The target was an HPt domain-containing protein.

Target sequence: MAEDSTSREAFNPARLLDIFDGDTPAIRQVIDETITLMRDILAKLAVGTEAARPQCRALVHELKGLSGNVGADQLHALSQEIEARLRDPSRDFSSCGCAELDEPYSRFLAGVERYLASGVSL

Starting minibinder sequence: MDDDDDREEAFMEILRLLVRWIDKKFEKFESADDESREEVVEKIYRIIEFFVDWFEALGARHGHDSVFDAFLEEFEEEKDMVEEAIKE

The two are predicted to dock like this:
């Protein structure tokens, strides 16, 4: 039994580095556009209700895709779990835990900040 | 609807950047010797795969057809690459 489920990284830049040949301006642009979209999604989820459940499910599905694409592996994993909870008709909306997404999102932002600030220096 | 158009622009900026990288790799393929051509082709496929992943994430939010149509209107030369990748 794994002792933790947080072995995934908050931000893994490996795919972006491969795709863009290590070009920092391009990587930064993708990250900035993605953060703008994630922030909008999370703001809409924060005011979500049972009546908006289908819309929240679609938003979480999109967050899952965005997270996977940019190496936000913790956020991606939780988004997948919360999407499954939202599809379960036996769970009330309040029990699906959309607010839990804030923690791995904050960790993603911190990981990006460290990546961009560090460059290759120690 | 108007807010949706603004959000689509963020996805379009990402797609534009990926098209630029694909174009760079096609130029490199044209000048590559036989030994390096396989590595360039493999890179092109990885970029195309990544491009498709962004298109799928975008489609979950706004539906495939509207974003795909906007892409096709702006990037006629690249549409065959996208259509081919989606069929796979």
């Amino acid at each position: 039994m794994a002792e933790d489920s947080t072995s995934r990284e908050a931000f893994n830049p490996a795919r972006l580095l491969d795709i863009f040949d290590g070009d920092t301006p391009a990587i930064r642009q993708v990250i900035d556009e993605t953060i703008t979209l994630m922030r909008d999604i999370l703001a809409k989820l924060a005011v979500g209700t049972e009546a908006a459940r289908p819309q929240c499910r679609a938003l979480v599905h999109e967050l899952k895709g965005l997270s996977g694409n940019v190496g936000a592996d913790q956020l991606h994993a939780l988004s997948q779990e919360i999407e499954a909870r939202l599809r379960d008709p036996s769970r009330d909306f309040s029990s699906c835990g959309c607010a839990e997404l804030d923690e791995p999102y904050s960790r993603f932002l911190a990981g990006v900040e460290r990546y961009l600030a560090s460059g290759v220096s120690l | 609807m108007d807010d949706d158009d603004d959000r689509e622009e963020a996805f379009m900026e990402i797609l534009r950047l990926l098209v630029r990288w694909i174009d760079k790799k096609f130029e490199k393929f044209e000048s590559a010797d036989d030994e390096s051509r396989e590595e360039v082709v493999e890179k092109i496929y990885r970029i195309i795969e990544f491009f498709v992943d962004w298109f799928e994430a975008l489609g979950a939010r706004h539906g495939h057809d509207s974003v795909f149509d906007a892409f096709l209107e702006e990037f006629e030369e690249e549409k065959d690459m996208v259509e081919e990748a989606i069929k796979e």

All structures and outcomes below were predicted computationally, and none has been tested experimentally.

Round 1 combined E13R, R46N and D53Y, and predicted binding was weaker than for the starting design, which remained the baseline. The binder's Arg13 gained a salt bridge to target Glu33, but its Asn46 only hydrogen-bonded to target Asp18, where arginine had paired by charge. Binder Tyr53 lay against target Gly65 and Asn69, giving up the aspartate's salt bridge to target Arg15. The lost charge pairs may have outweighed the new one.

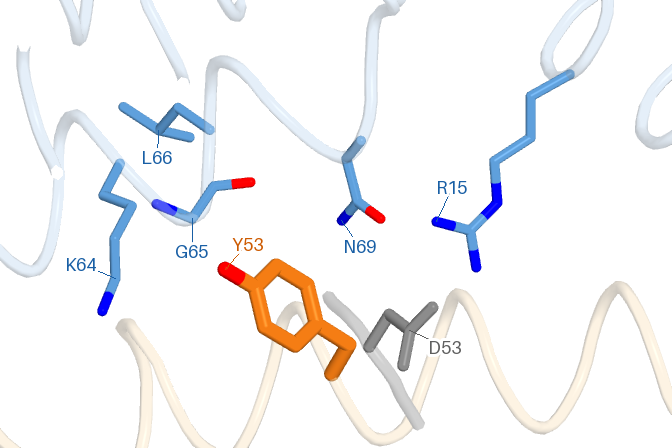
D53Y near target Arg15, Gly65 and Asn69, with the old side chain gray, the new one orange and target residues blue. Each close-up shows one of several predicted models, with close polar atoms joined by dashes; the description keeps to bonds found in a majority of the models.

In round 2, L18V made the modelled interface deteriorate sharply. Leu18, on the binder's first helix, had rested against target Phe20, whereas the shorter valine found no lasting contact. Binder Leu17 also lost Phe20, suggesting that this hydrophobic cluster depended on leucine's reach.

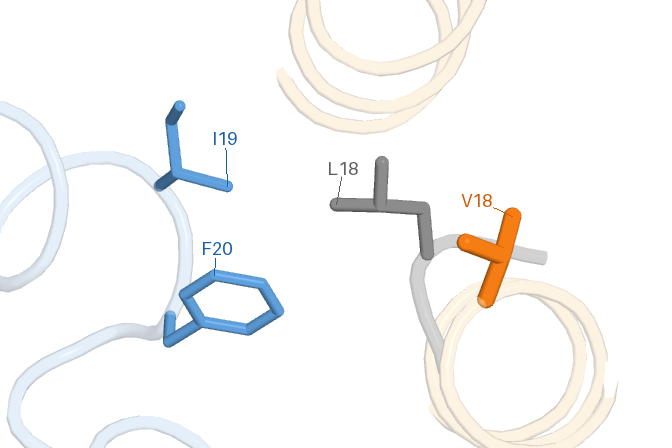
L18V beside target Ile19 and Phe20.

Round 3 introduced R7K, R46F and E49Q, giving a design expected to be a weaker binder. Its Lys7 still touched target Leu37 but lacked the arginine's salt bridge to target Asp40. Binder Phe46 could not pair with target Asp18, and position 49 only grazed target Arg15 before and after. Lost charge pairing was again a plausible cause.

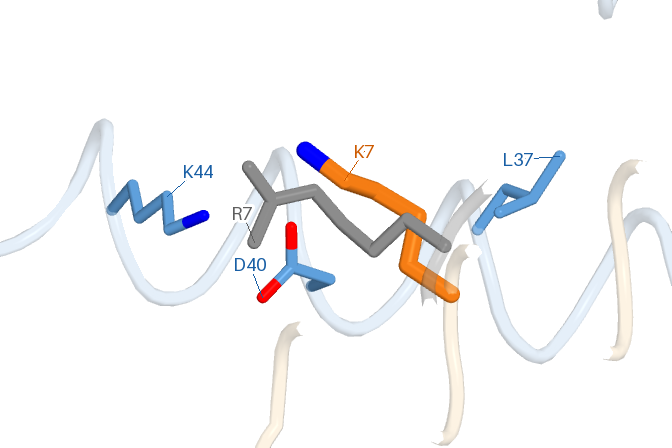
R7K with target Leu37, Asp40 and Lys44.

With F71V in round 4, predicted binding was essentially unchanged, and the baseline was kept. Neither side chain at this position on the binder's third helix had a steady contact with the target.

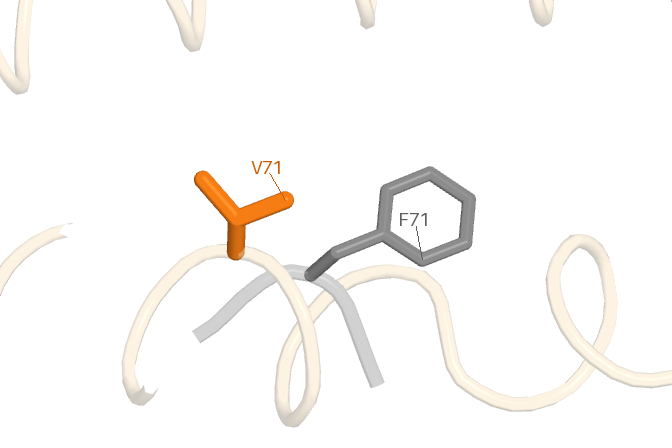
F71V, with no target residue close enough to be drawn.

Round 5 tested L17N, and the modelled interface deteriorated. The binder's leucine had nestled against target Phe20, Ala26 and Gln29. Asparagine touched target Val30 and hydrogen-bonded to the Ala26 backbone, apparently a poor exchange for nonpolar contact with the Phe20 ring.

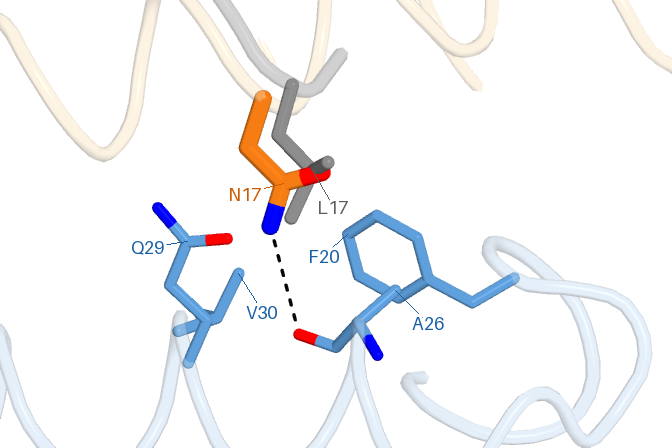
L17N among target Phe20, Ala26, Gln29 and Val30.

K25L, in round 6, left predicted binding about the same and was not adopted. The binder's lysine had formed a salt bridge with Asp21 in a target loop, while leucine made no persistent contact. That charge pair seemed dispensable.

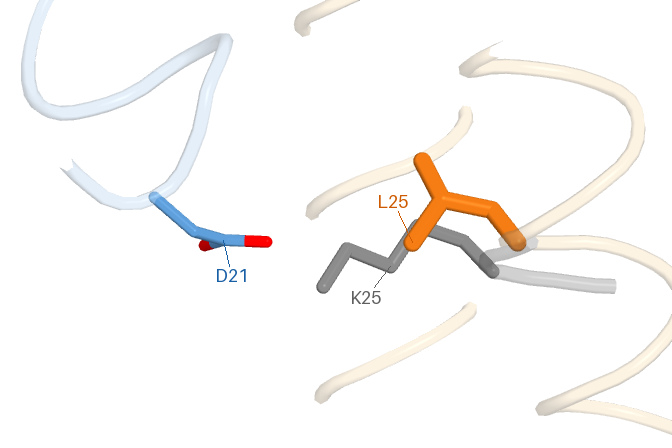
K25L near target Asp21.

Round 7 tried R7K alone, and the modelled interface held level, so the baseline stood. This time the binder's lysine retained both the contact with target Leu37 and the salt bridge to target Asp40. The setback in round 3 therefore probably involved the other mutations or their combination.

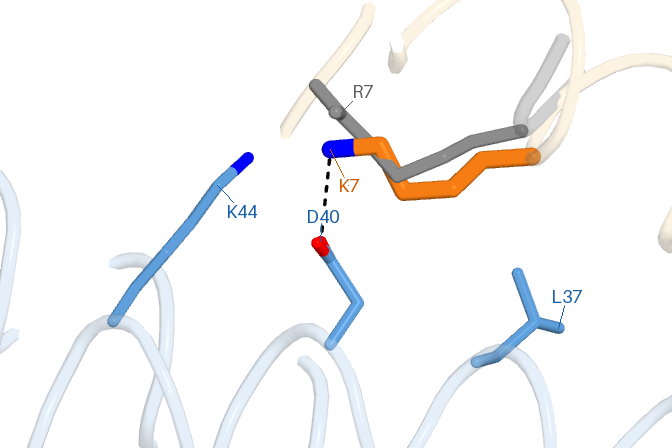
R7K alongside target Leu37, Asp40 and Lys44.

Round 8 made D53N, and predicted binding was much weaker. Asparagine, on the binder's second helix, still hydrogen-bonded to target Asn69 but lost the salt bridge to target Arg15. Because the two side chains are nearly the same size, the negative charge was probably what mattered, consistent with the Tyr53 design of round 1.

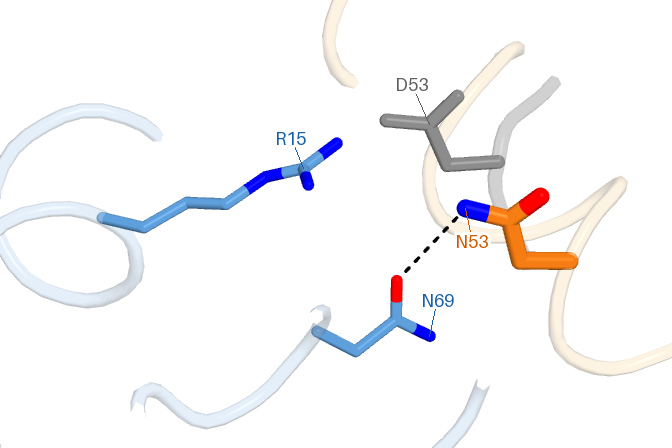
D53N with target Arg15 and Asn69.

In round 9, R7H made no appreciable difference to predicted binding and was not retained. The binder's histidine stayed against target Leu37 and Asp40, replacing the salt bridge with a hydrogen bond and removing a like-charge approach to target Lys44. A full positive charge appeared unnecessary here.

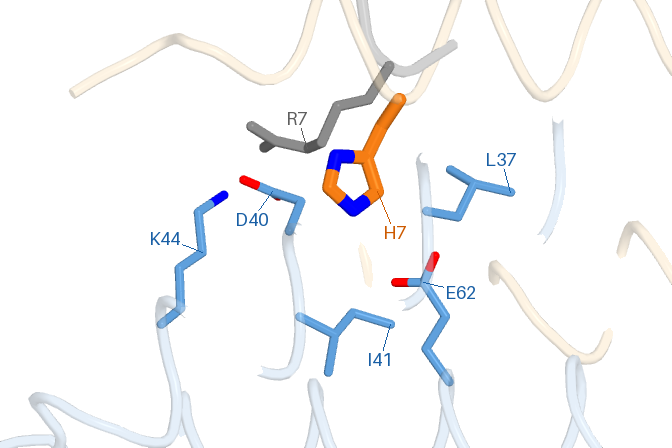
R7H near target Leu37, Asp40, Lys44 and Glu62.

Round 10 brought together W21Q, I48K and V82A, and the modelled interface was comparable to the baseline, which stayed in place. Binder Gln21 lost the tryptophan's contacts with target Asp23 and Ala26. It still touched target Phe20 and hydrogen-bonded to Asp21, and added a bond to the Ile19 backbone, which may have compensated. Binder positions 48 and 82 made no steady target contact before or after.

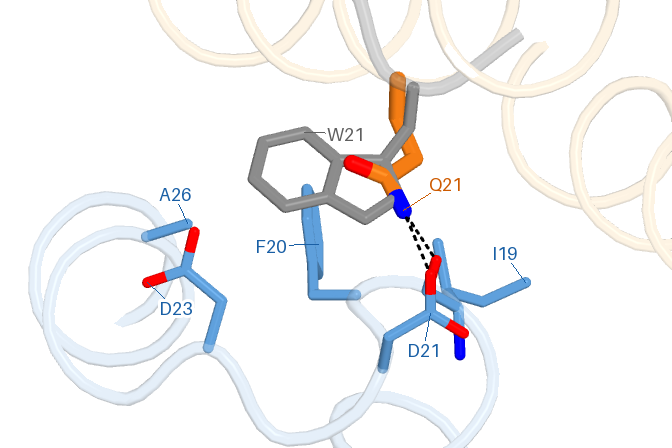
W21Q with target Ile19, Phe20, Asp21, Asp23 and Ala26.

K43N followed in round 11, with little change in predicted binding, and was set aside. The binder's lysine had formed salt bridges with target Asp18 and Asp21. Asparagine instead hydrogen-bonded to the side chain and backbone of Asp18, which seemed sufficient.

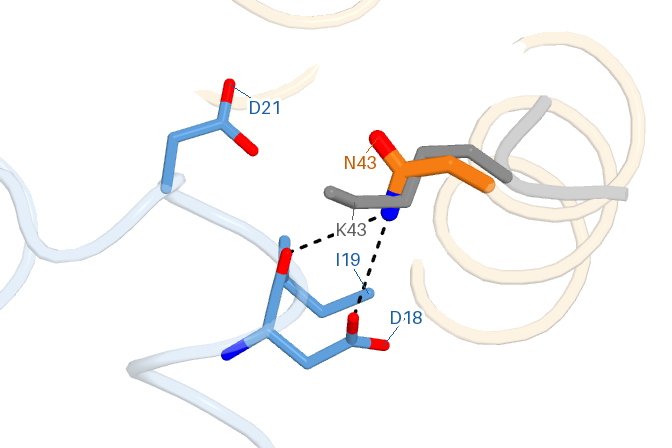
K43N beside target Asp18, Ile19 and Asp21.

Round 12 introduced A57L; the modelled interface improved, and this design became the baseline. The alanine on the binder's second helix had touched only target Gly65, whereas leucine also reached target Glu62 and Leu66. Glycine has no side chain and leaves room on a helix surface, so the larger nonpolar residue probably filled unused space.

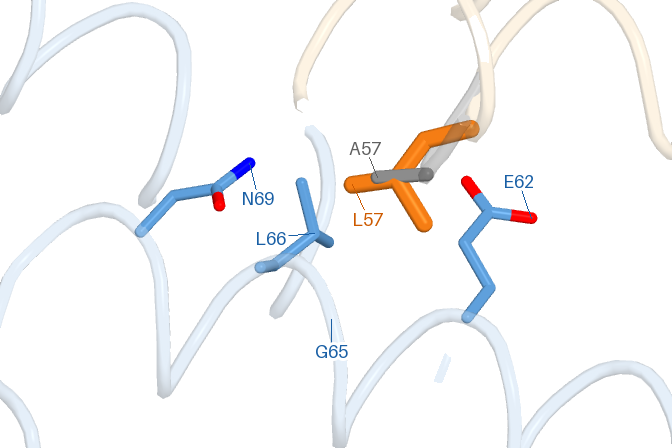
A57L against target Glu62, Gly65, Leu66 and Asn69.

In round 13, R61E left predicted binding close to that of the new baseline and was not carried forward. This binder loop residue stayed in contact with target Glu62, but a salt bridge became a like-charge encounter. The contacts did not explain why the reversal was tolerated.

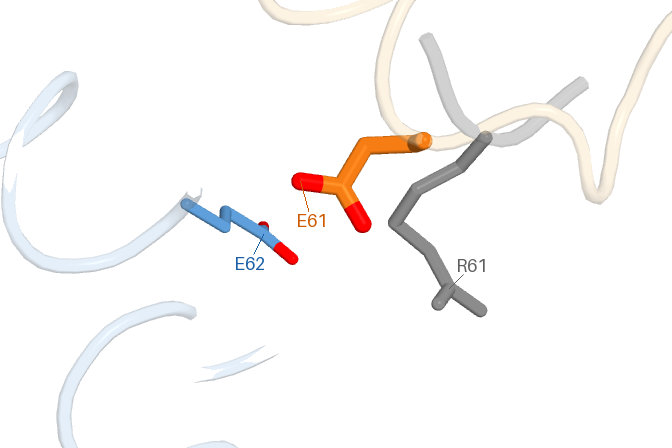
R61E next to target Glu62.

Round 14 combined R7Y, A10L and F50H, and the design was expected to be a far weaker binder. It could not be placed reliably on the target, so its new contacts were unknown. In the baseline, binder Arg7 and Ala10 had both touched target Leu37, and binder Phe50 had lain among target Arg15, Leu16, Ile19 and Asn69. Crowding near Leu37 or a more polar ring at position 50 could have been responsible.

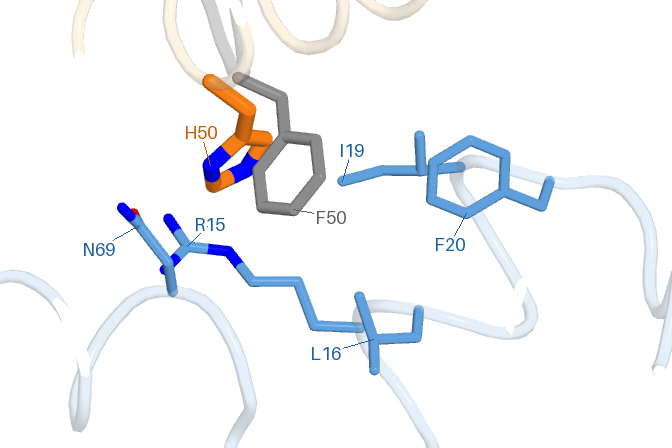
F50H with target Arg15, Leu16, Ile19, Phe20 and Asn69.

With D3Y, I14H and W54M in round 15, the modelled interface deteriorated markedly. Binder Trp54 had spanned target Thr34, Leu66, Asn69 and Val70, of which methionine kept only Leu66 and Asn69. Binder His14 touched target Glu33 as isoleucine had, and binder Tyr3 gained a contact with target Lys44. Losing the broad indole ring was a plausible cause, though this round could not separate the mutations.

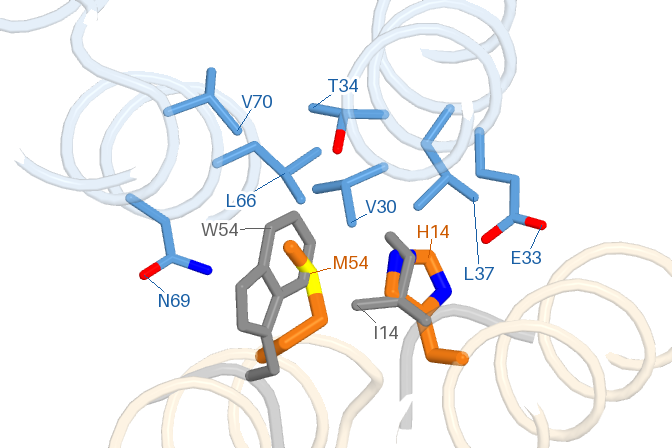
W54M and I14H near target Val30, Glu33, Thr34, Leu66, Asn69 and Val70.

Round 16 tested L18F, and predicted binding was weaker. The binder's phenylalanine touched target Phe20 just as leucine had, so that contact alone did not explain the decline. Together with the valine result, it suggested that the site suited leucine's particular size and shape.

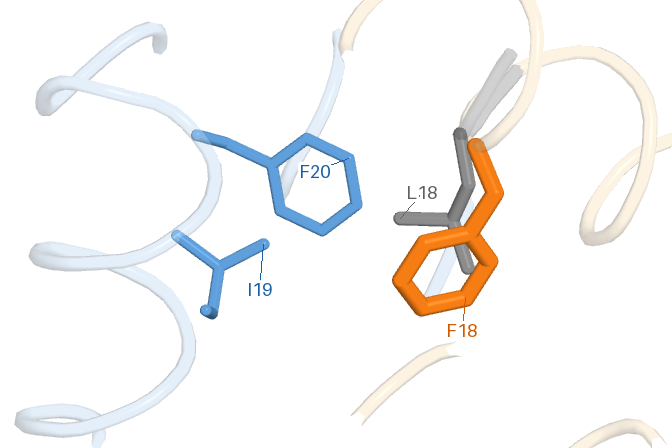
L18F beside target Ile19 and Phe20.

Round 17 added D2L, E13K and W21F; predicted binding was stronger, and the design replaced the baseline. Binder Asp2 had made no steady contact, but Leu2 settled against target Thr36, Leu37 and Asp40, with backbone hydrogen bonds to Asp40 and Lys44. The neighboring Met1 reached target Ala43 and Lys44, while binder Arg7 lost its salt bridge to Asp40. Binder Lys13 turned a like-charge approach to target Glu33 into a salt bridge, and binder Phe21 kept the tryptophan's contacts with target Phe20, Asp23 and Ala26 but not Asp21. The anchored N-terminus and the new charge pair may both have helped, although no mutation was isolated.

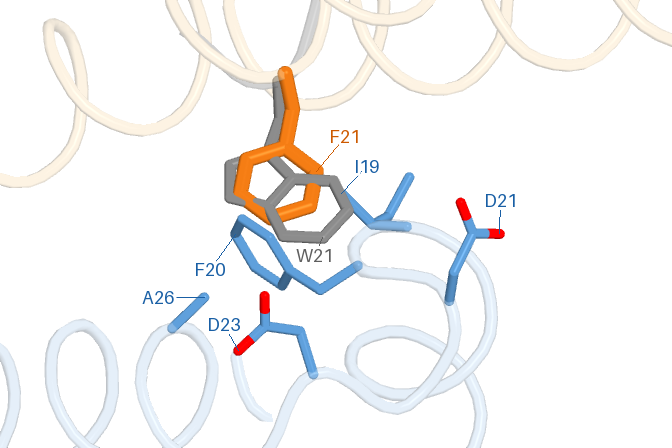
W21F with target Ile19, Phe20, Asp21, Asp23 and Ala26.

The best design overall carried D2L, E13K, W21F and A57L. It had a confidently modelled interface and was expected to be a stronger binder than the starting design.

Final sequence: MLDDDDREEAFMKILRLLVRFIDKKFEKFESADDESREEVVEKIYRIIEFFVDWFELLGARHGHDSVFDAFLEEFEEEKDMVEEAIKE

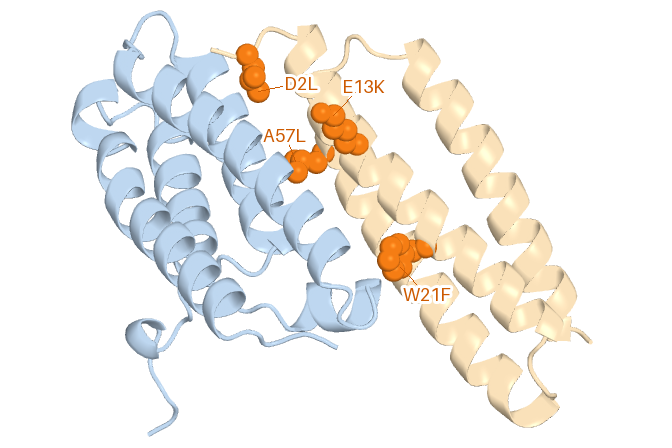
The final complex, with the target pale blue, the binder pale orange and side chains that differ from the start shown as orange spheres.

Overall, the predictions favored nonpolar side chains of matching size on the binder's first two helices. Around target Phe20, they favored leucine at binder positions 17 and 18: asparagine at 17, or valine or phenylalanine at 18, weakened predicted binding. Against target Gly65 and Leu66, they favored leucine over alanine at binder position 57, the only gain traced to a single mutation. The large aromatic residues Phe50, facing target Leu16 and Ile19, and Trp54, facing target Leu66 and Val70, appeared worth keeping, although both were replaced only in combinations.

Among charges, the predictions most clearly favored binder Asp53 opposite target Arg15, where neutral replacements were best avoided. Binder Arg46 opposite target Asp18 had less direct support. So did Leu2 near target Leu37 and Lys13 opposite target Glu33, and a positive residue at 13 had not been enough to rescue round 1. Binder positions 7, 21, 25, 43 and 61 each accepted at least one substitution with little predicted cost, so a salt bridge in the model did not by itself mark a residue as essential.